The binder covers a short helix on its target, the loops at either end, and a neighboring patch from earlier in the chain. The target is a bacterial DUF4031 domain-containing protein, and the binder is a nanobody, numbered sequentially along its chain. Nothing here is measured in a lab: every structure and every outcome is a computed prediction.

Target: MKPLNRKPRLTYYCDKNRHLVCTPYSRENLDKMADRLGIGRHWFHKHHYDIPARRIGEIMNKCTIVSSKDIVRIIRNEYE

Starting nanobody: EVQLVESGGGLVQAGGSLRLSCVASGISIKNLPLAWYRQPPGNERDWVATIVKKHQVYADSVKGRFTVSRDNAKNTLYLQMNSLEPEDTATYYCWDSTNKIWGQGTLVTVSS

Each mutant is built from and compared with the parent, the best design so far. Edits always refer to nanobody residues.

## T50P/K53S

In CDR2, T50 rests against the target's I56, and K53 against its N61. What do proline and serine do in their places?

The predicted loss is large, and the mutant finds no reliable binding position. Proline may strain the backbone, or serine may be too short, but the two effects cannot be separated.

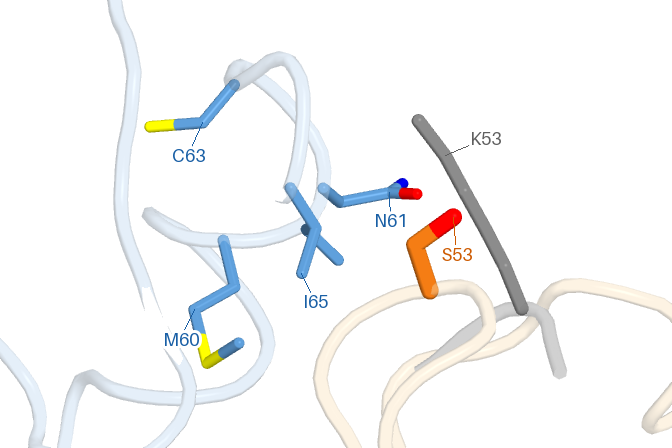
K53S is laid onto the parent's pose near target M60, N61, C63 and I65, with the old side chain gray, the new one orange and target residues blue. Dashes in these pictures mark polar contacts in a single prediction; the text follows the consensus of the predictions, so the two can differ.

## K53R

K53 leans on the target's N61 without hydrogen bonding to it. Does a different positive side chain matter?

The edit is expected to enhance affinity. Arginine hydrogen bonds to N61 and to the target backbone at N61 and C63, probably because its guanidinium group offers more donors than lysine's amine. This mutant becomes the parent.

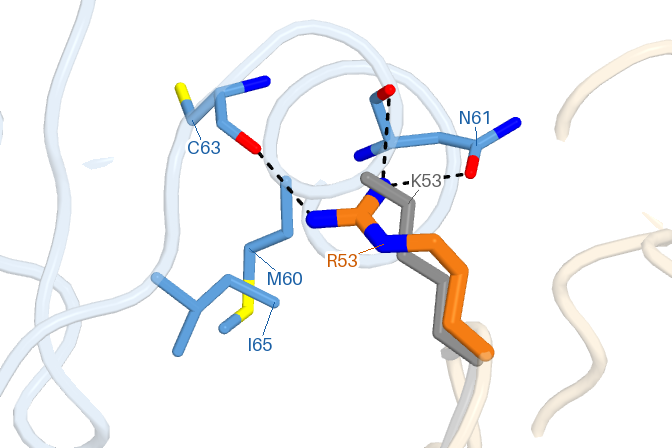
K53R is shown with target M60, N61, C63 and I65.

## V52S

V52, in CDR2, lies against the target's M60 and N61. How does a small polar residue fare there?

It comes out far behind in the prediction, with no dependable pose. Serine likely gives up the nonpolar surface that suits methionine.

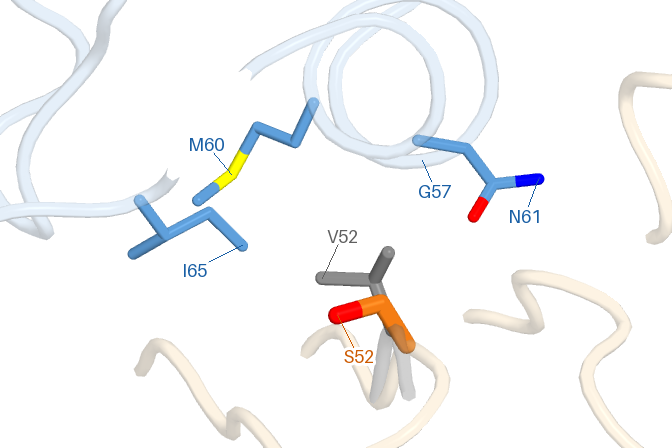
V52S is overlaid on the parent's pose beside target G57, M60, N61 and I65.

## T50Q

T50 touches the target's I56. What happens with the longer, more flexible glutamine?

The edit is predicted to be very damaging, and the docking becomes uncertain. A long polar side chain probably fits poorly against isoleucine.

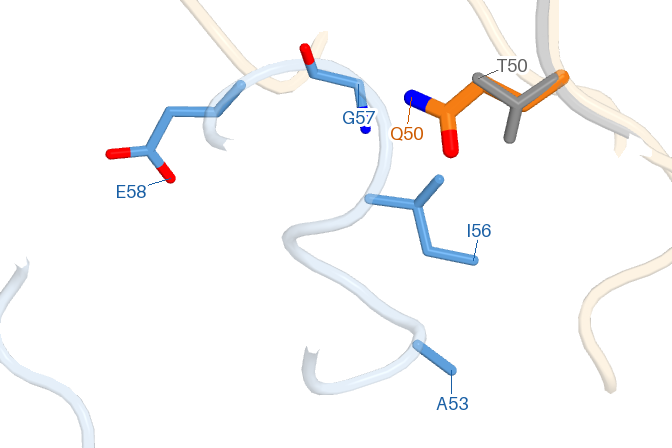
T50Q is placed on the parent's pose near target A53, I56, G57 and E58.

## V52T

Threonine has nearly the shape of V52, which contacts the target's M60 and N61. Is shape enough?

The result is a large predicted loss, with no settled pose. Only a methyl has become a hydroxyl, which suggests that this spot needs nonpolar character.

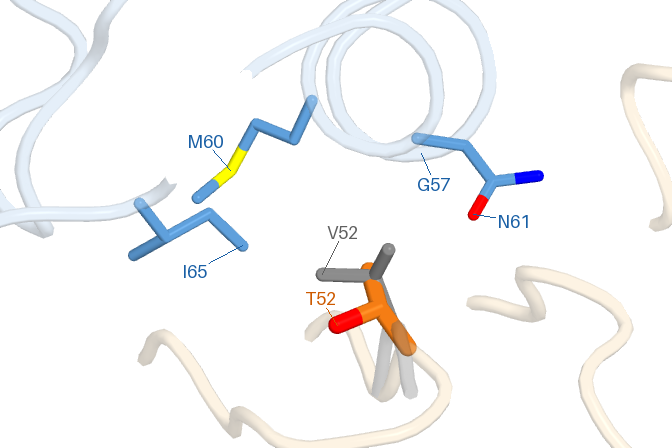
V52T is laid onto the parent's pose with target G57, M60, N61 and I65.

## S97G

S97, in CDR3, hydrogen bonds to the backbone of the target's E58. What follows if its side chain is removed?

The edit is predicted to be harmless, though no gain. Glycine makes no lasting contact with the target, so the bond seems dispensable. The parent keeps serine.

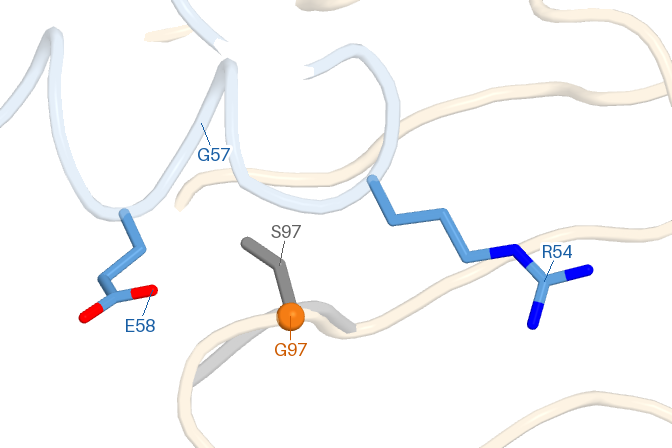
S97G is shown near target R54, G57 and E58.

## R53I/S97K

R53 hydrogen bonds to the target's N61 and C63, and S97 to its E58 backbone. How do isoleucine and lysine compare?

Together they are expected to reduce affinity sharply, and no credible pose emerges. Isoleucine cannot make arginine's side-chain bonds, but lysine may share the blame.

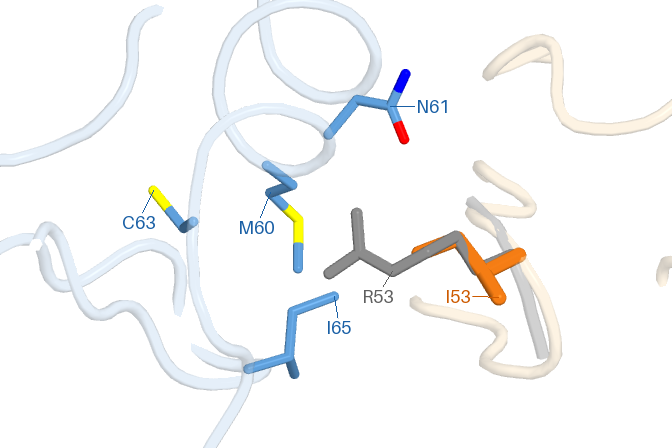
R53I is overlaid on the parent's pose near target M60, N61, C63 and I65.

## R53P

R53 donates hydrogen bonds to the target's N61 and C63. What does a rigid proline do to this part of CDR2?

The mutant comes out behind in the prediction. The nanobody docks differently, and P53 has no consistent contact with the target. Losing arginine's donors is a likely cause, though the loop may also change shape.

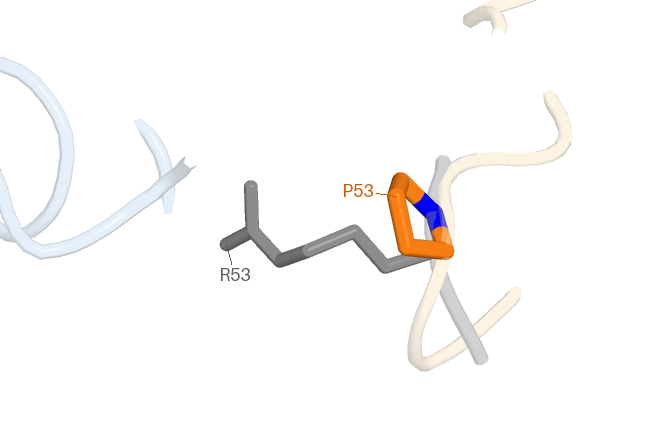
R53P is shown with the parent laid onto the new pose, where no target residue is close enough to draw.

## S97I

S97 meets the target at the backbone of E58. How does a branched hydrocarbon behave here?

It is predicted to be very harmful, leaving the nanobody without a convincing placement. Since glycine is tolerated, the trouble is probably isoleucine's own fit rather than the missing bond.

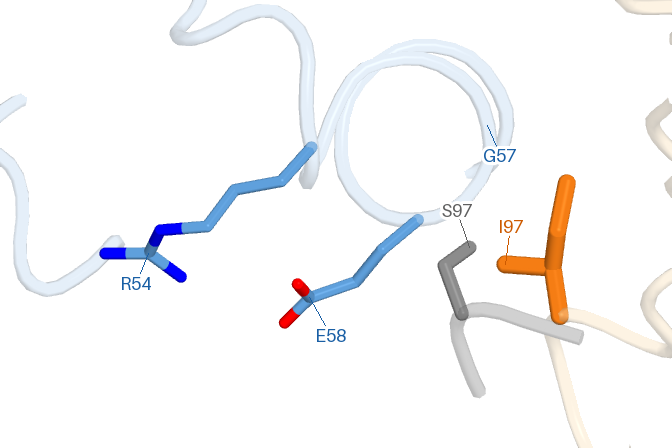
S97I is shown with target R54, G57 and E58.

## P33K

P33, in CDR1, sits against G57 and N61 on the target's helix. What about lysine, with the acidic E58 nearby on the target?

The mutant falls far behind in the prediction and has no trustworthy pose. Glycine lets a partner approach the helix closely, and compact proline probably suits that better than a long charged chain.

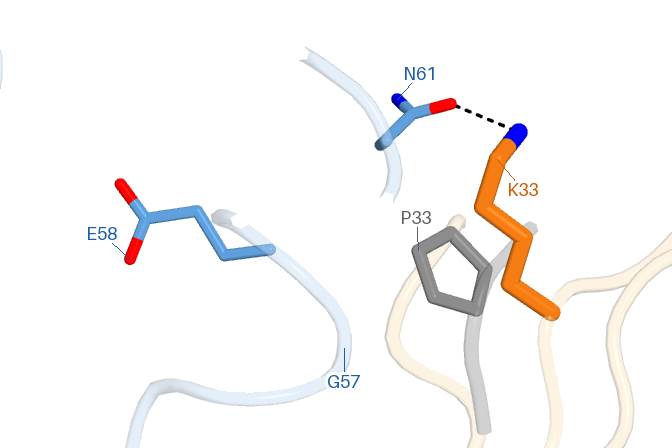
P33K is shown near target G57, E58 and N61.

## P33Y

Tyrosine offers a broader ring than P33, which covers the target's G57 and N61. How do the two compare?

The edit is expected to reduce affinity greatly, and the arrangement of the complex becomes unclear. The ring may be too large, or CDR1 may depend on proline's stiffness.

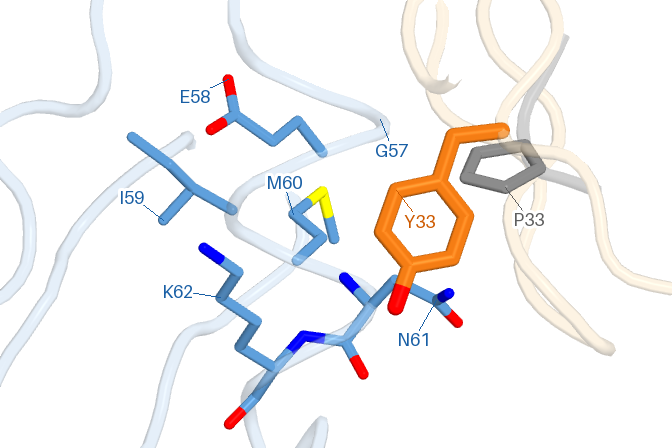
P33Y is laid onto the parent's pose beside target G57, E58, I59, M60, N61 and K62.

## S97A

Alanine lacks only the hydroxyl of S97, the residue bonded to the target's E58 backbone. Does that difference register?

It brings a large predicted loss. The nanobody shifts to another pose, with A97 against the target's C63. The contacts do not explain why alanine fares so much worse than glycine.

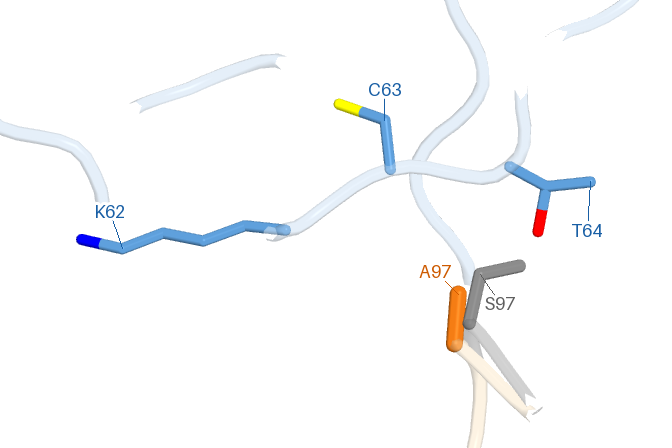
S97A is shown near target K62, C63 and T64, with the parent laid onto the new pose.

## T50K/R53K

T50 contacts the target's I56, while R53 bonds to its N61 and C63. What comes of lysine at both?

The pair is predicted to be highly damaging, with no well-defined pose. Lysine at 53 is compatible with docking in the starting design, so a charge beside the target's I56 is the likelier problem, although it is not tested alone.

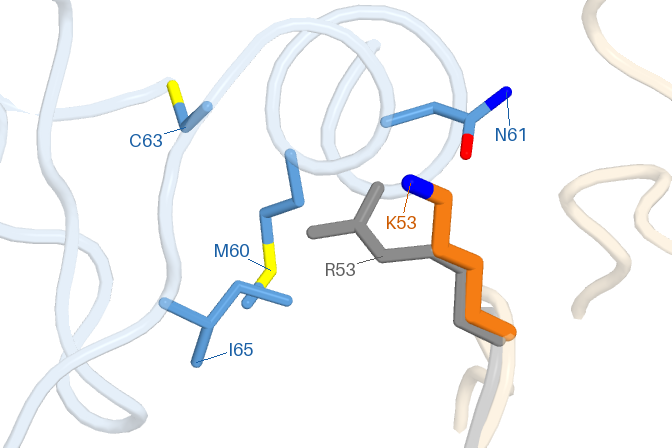
R53K is overlaid on the parent's pose with target M60, N61, C63 and I65.

## P33L

Leucine is nonpolar like P33, which lies on the target's G57 and N61. Can one stand in for the other?

The predicted loss is large, and no reliable pose appears. Charged, aromatic and aliphatic replacements all fare badly, pointing to proline's compactness or its backbone constraint.

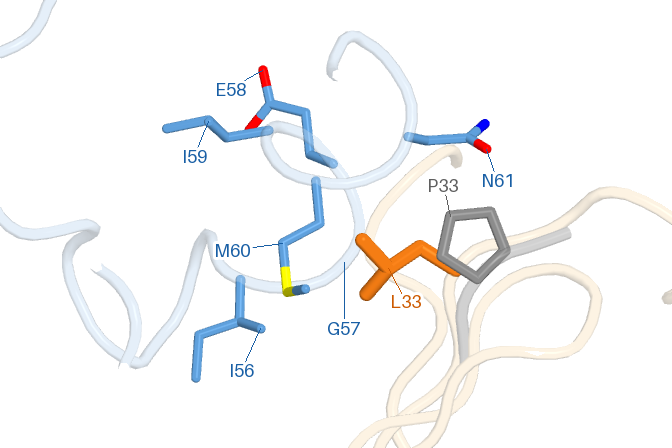
P33L is placed on the parent's pose near target I56, G57, E58, I59, M60 and N61.

## T50V

T50 rests on the target's I56. What is the effect of trading its hydroxyl for a methyl?

The mutant comes out ahead in the prediction. V50 keeps that contact, while the nanobody's V52 now reaches target I65 and its Q56 backbone hydrogen bonds to target K16. A nonpolar side chain of the same shape probably seats CDR2 more snugly. The edit joins K53R in the parent.

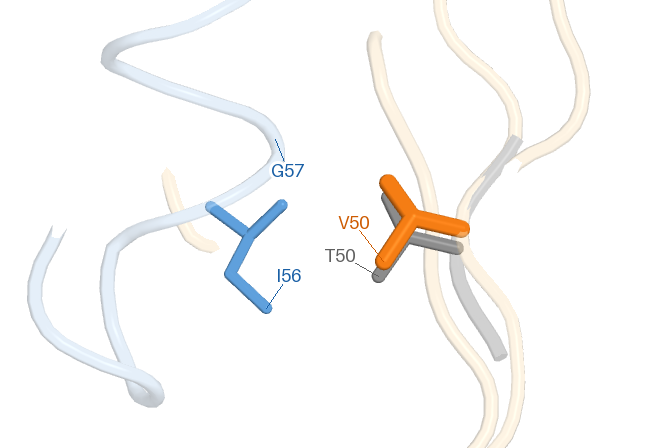
T50V is shown with target I56 and G57.

## V57I/S97Y

The nanobody's V57, in CDR2, touches the target's K16 and M60, and S97 bonds to the target's E58 backbone. What do larger residues do at both sites?

The combination is predicted to be advantageous and is carried forward. I57 keeps valine's partners. Y97 lies along target R55, I56, G57 and E58 and hydrogen bonds to the G57 backbone. Meanwhile, the nanobody's W47 leaves target R18, its W95 loses a hydrogen bond to the target's R54 backbone, and its W102 no longer touches R54.

A flat ring may fit along the helix in a way that smaller side chains cannot, but neither edit is tested alone, so the credit is uncertain.

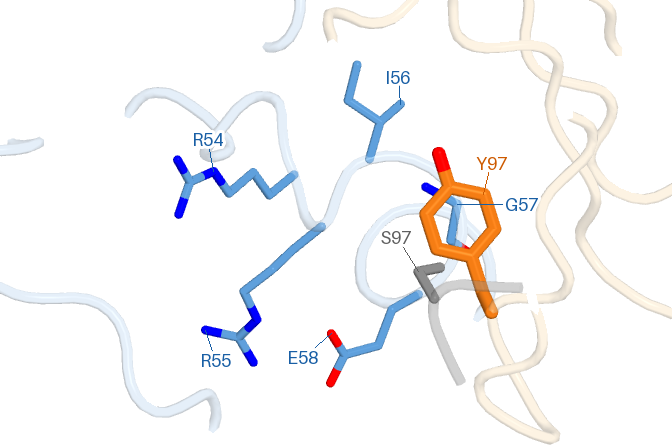
S97Y is shown with target R54, R55, I56, G57 and E58.

## R53D/I57R

The nanobody's R53 bonds to target N61 and C63, and its I57 lies against target K16 and M60. How do aspartate and arginine fare?

They come out far behind in the prediction, without a dependable pose. Aspartate cannot donate hydrogen bonds to backbone carbonyls, and arginine puts a positive charge near the target's K16. Either could be responsible.

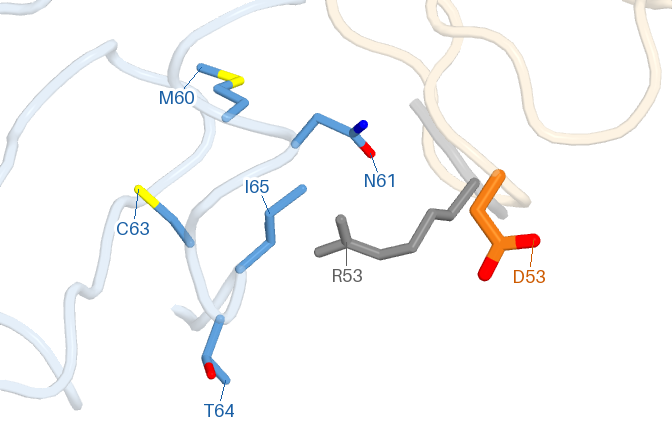
R53D is laid onto the parent's pose near target M60, N61, C63, T64 and I65.

## What the target favors

The best design carries T50V/K53R/V57I/S97Y. It comes out far ahead of the start in the prediction, and its interface is modelled with confidence.

Final nanobody: EVQLVESGGGLVQAGGSLRLSCVASGISIKNLPLAWYRQPPGNERDWVAVIVRKHQIYADSVKGRFTVSRDNAKNTLYLQMNSLEPEDTATYYCWDYTNKIWGQGTLVTVSS

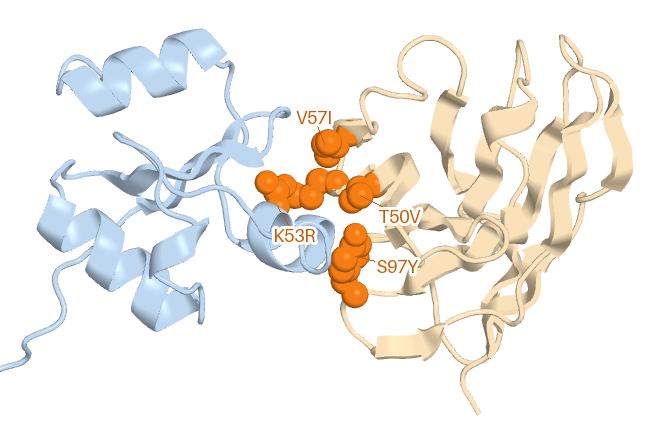
The final complex is shown with the target pale blue, the nanobody pale orange and the side chains that differ from the start as orange spheres.

The predictions favor compact nonpolar residues against the target's helix: the nanobody's P33 over G57 and N61, V50 on I56, and V52 on M60, N61 and I65. Where the helix ends, they favor arginine at nanobody position 53, bonding to target N61 and C63. Isoleucine at nanobody position 57, against target K16 and M60, and tyrosine at 97, along the helix, are favored as a pair.

The nanobody's Y37, W47 and H55 complete the modelled interface, meeting the target's A53 backbone, I56, and K16 and I65 respectively, along with the Q56 backbone bond to target K16. These positions are never edited, so their preferences are unknown.

On the nanobody, the predictions argue against larger replacements for P33, long polar residues at 50, even a small hydroxyl at 52, giving up arginine at 53, and alanine or isoleucine at 97.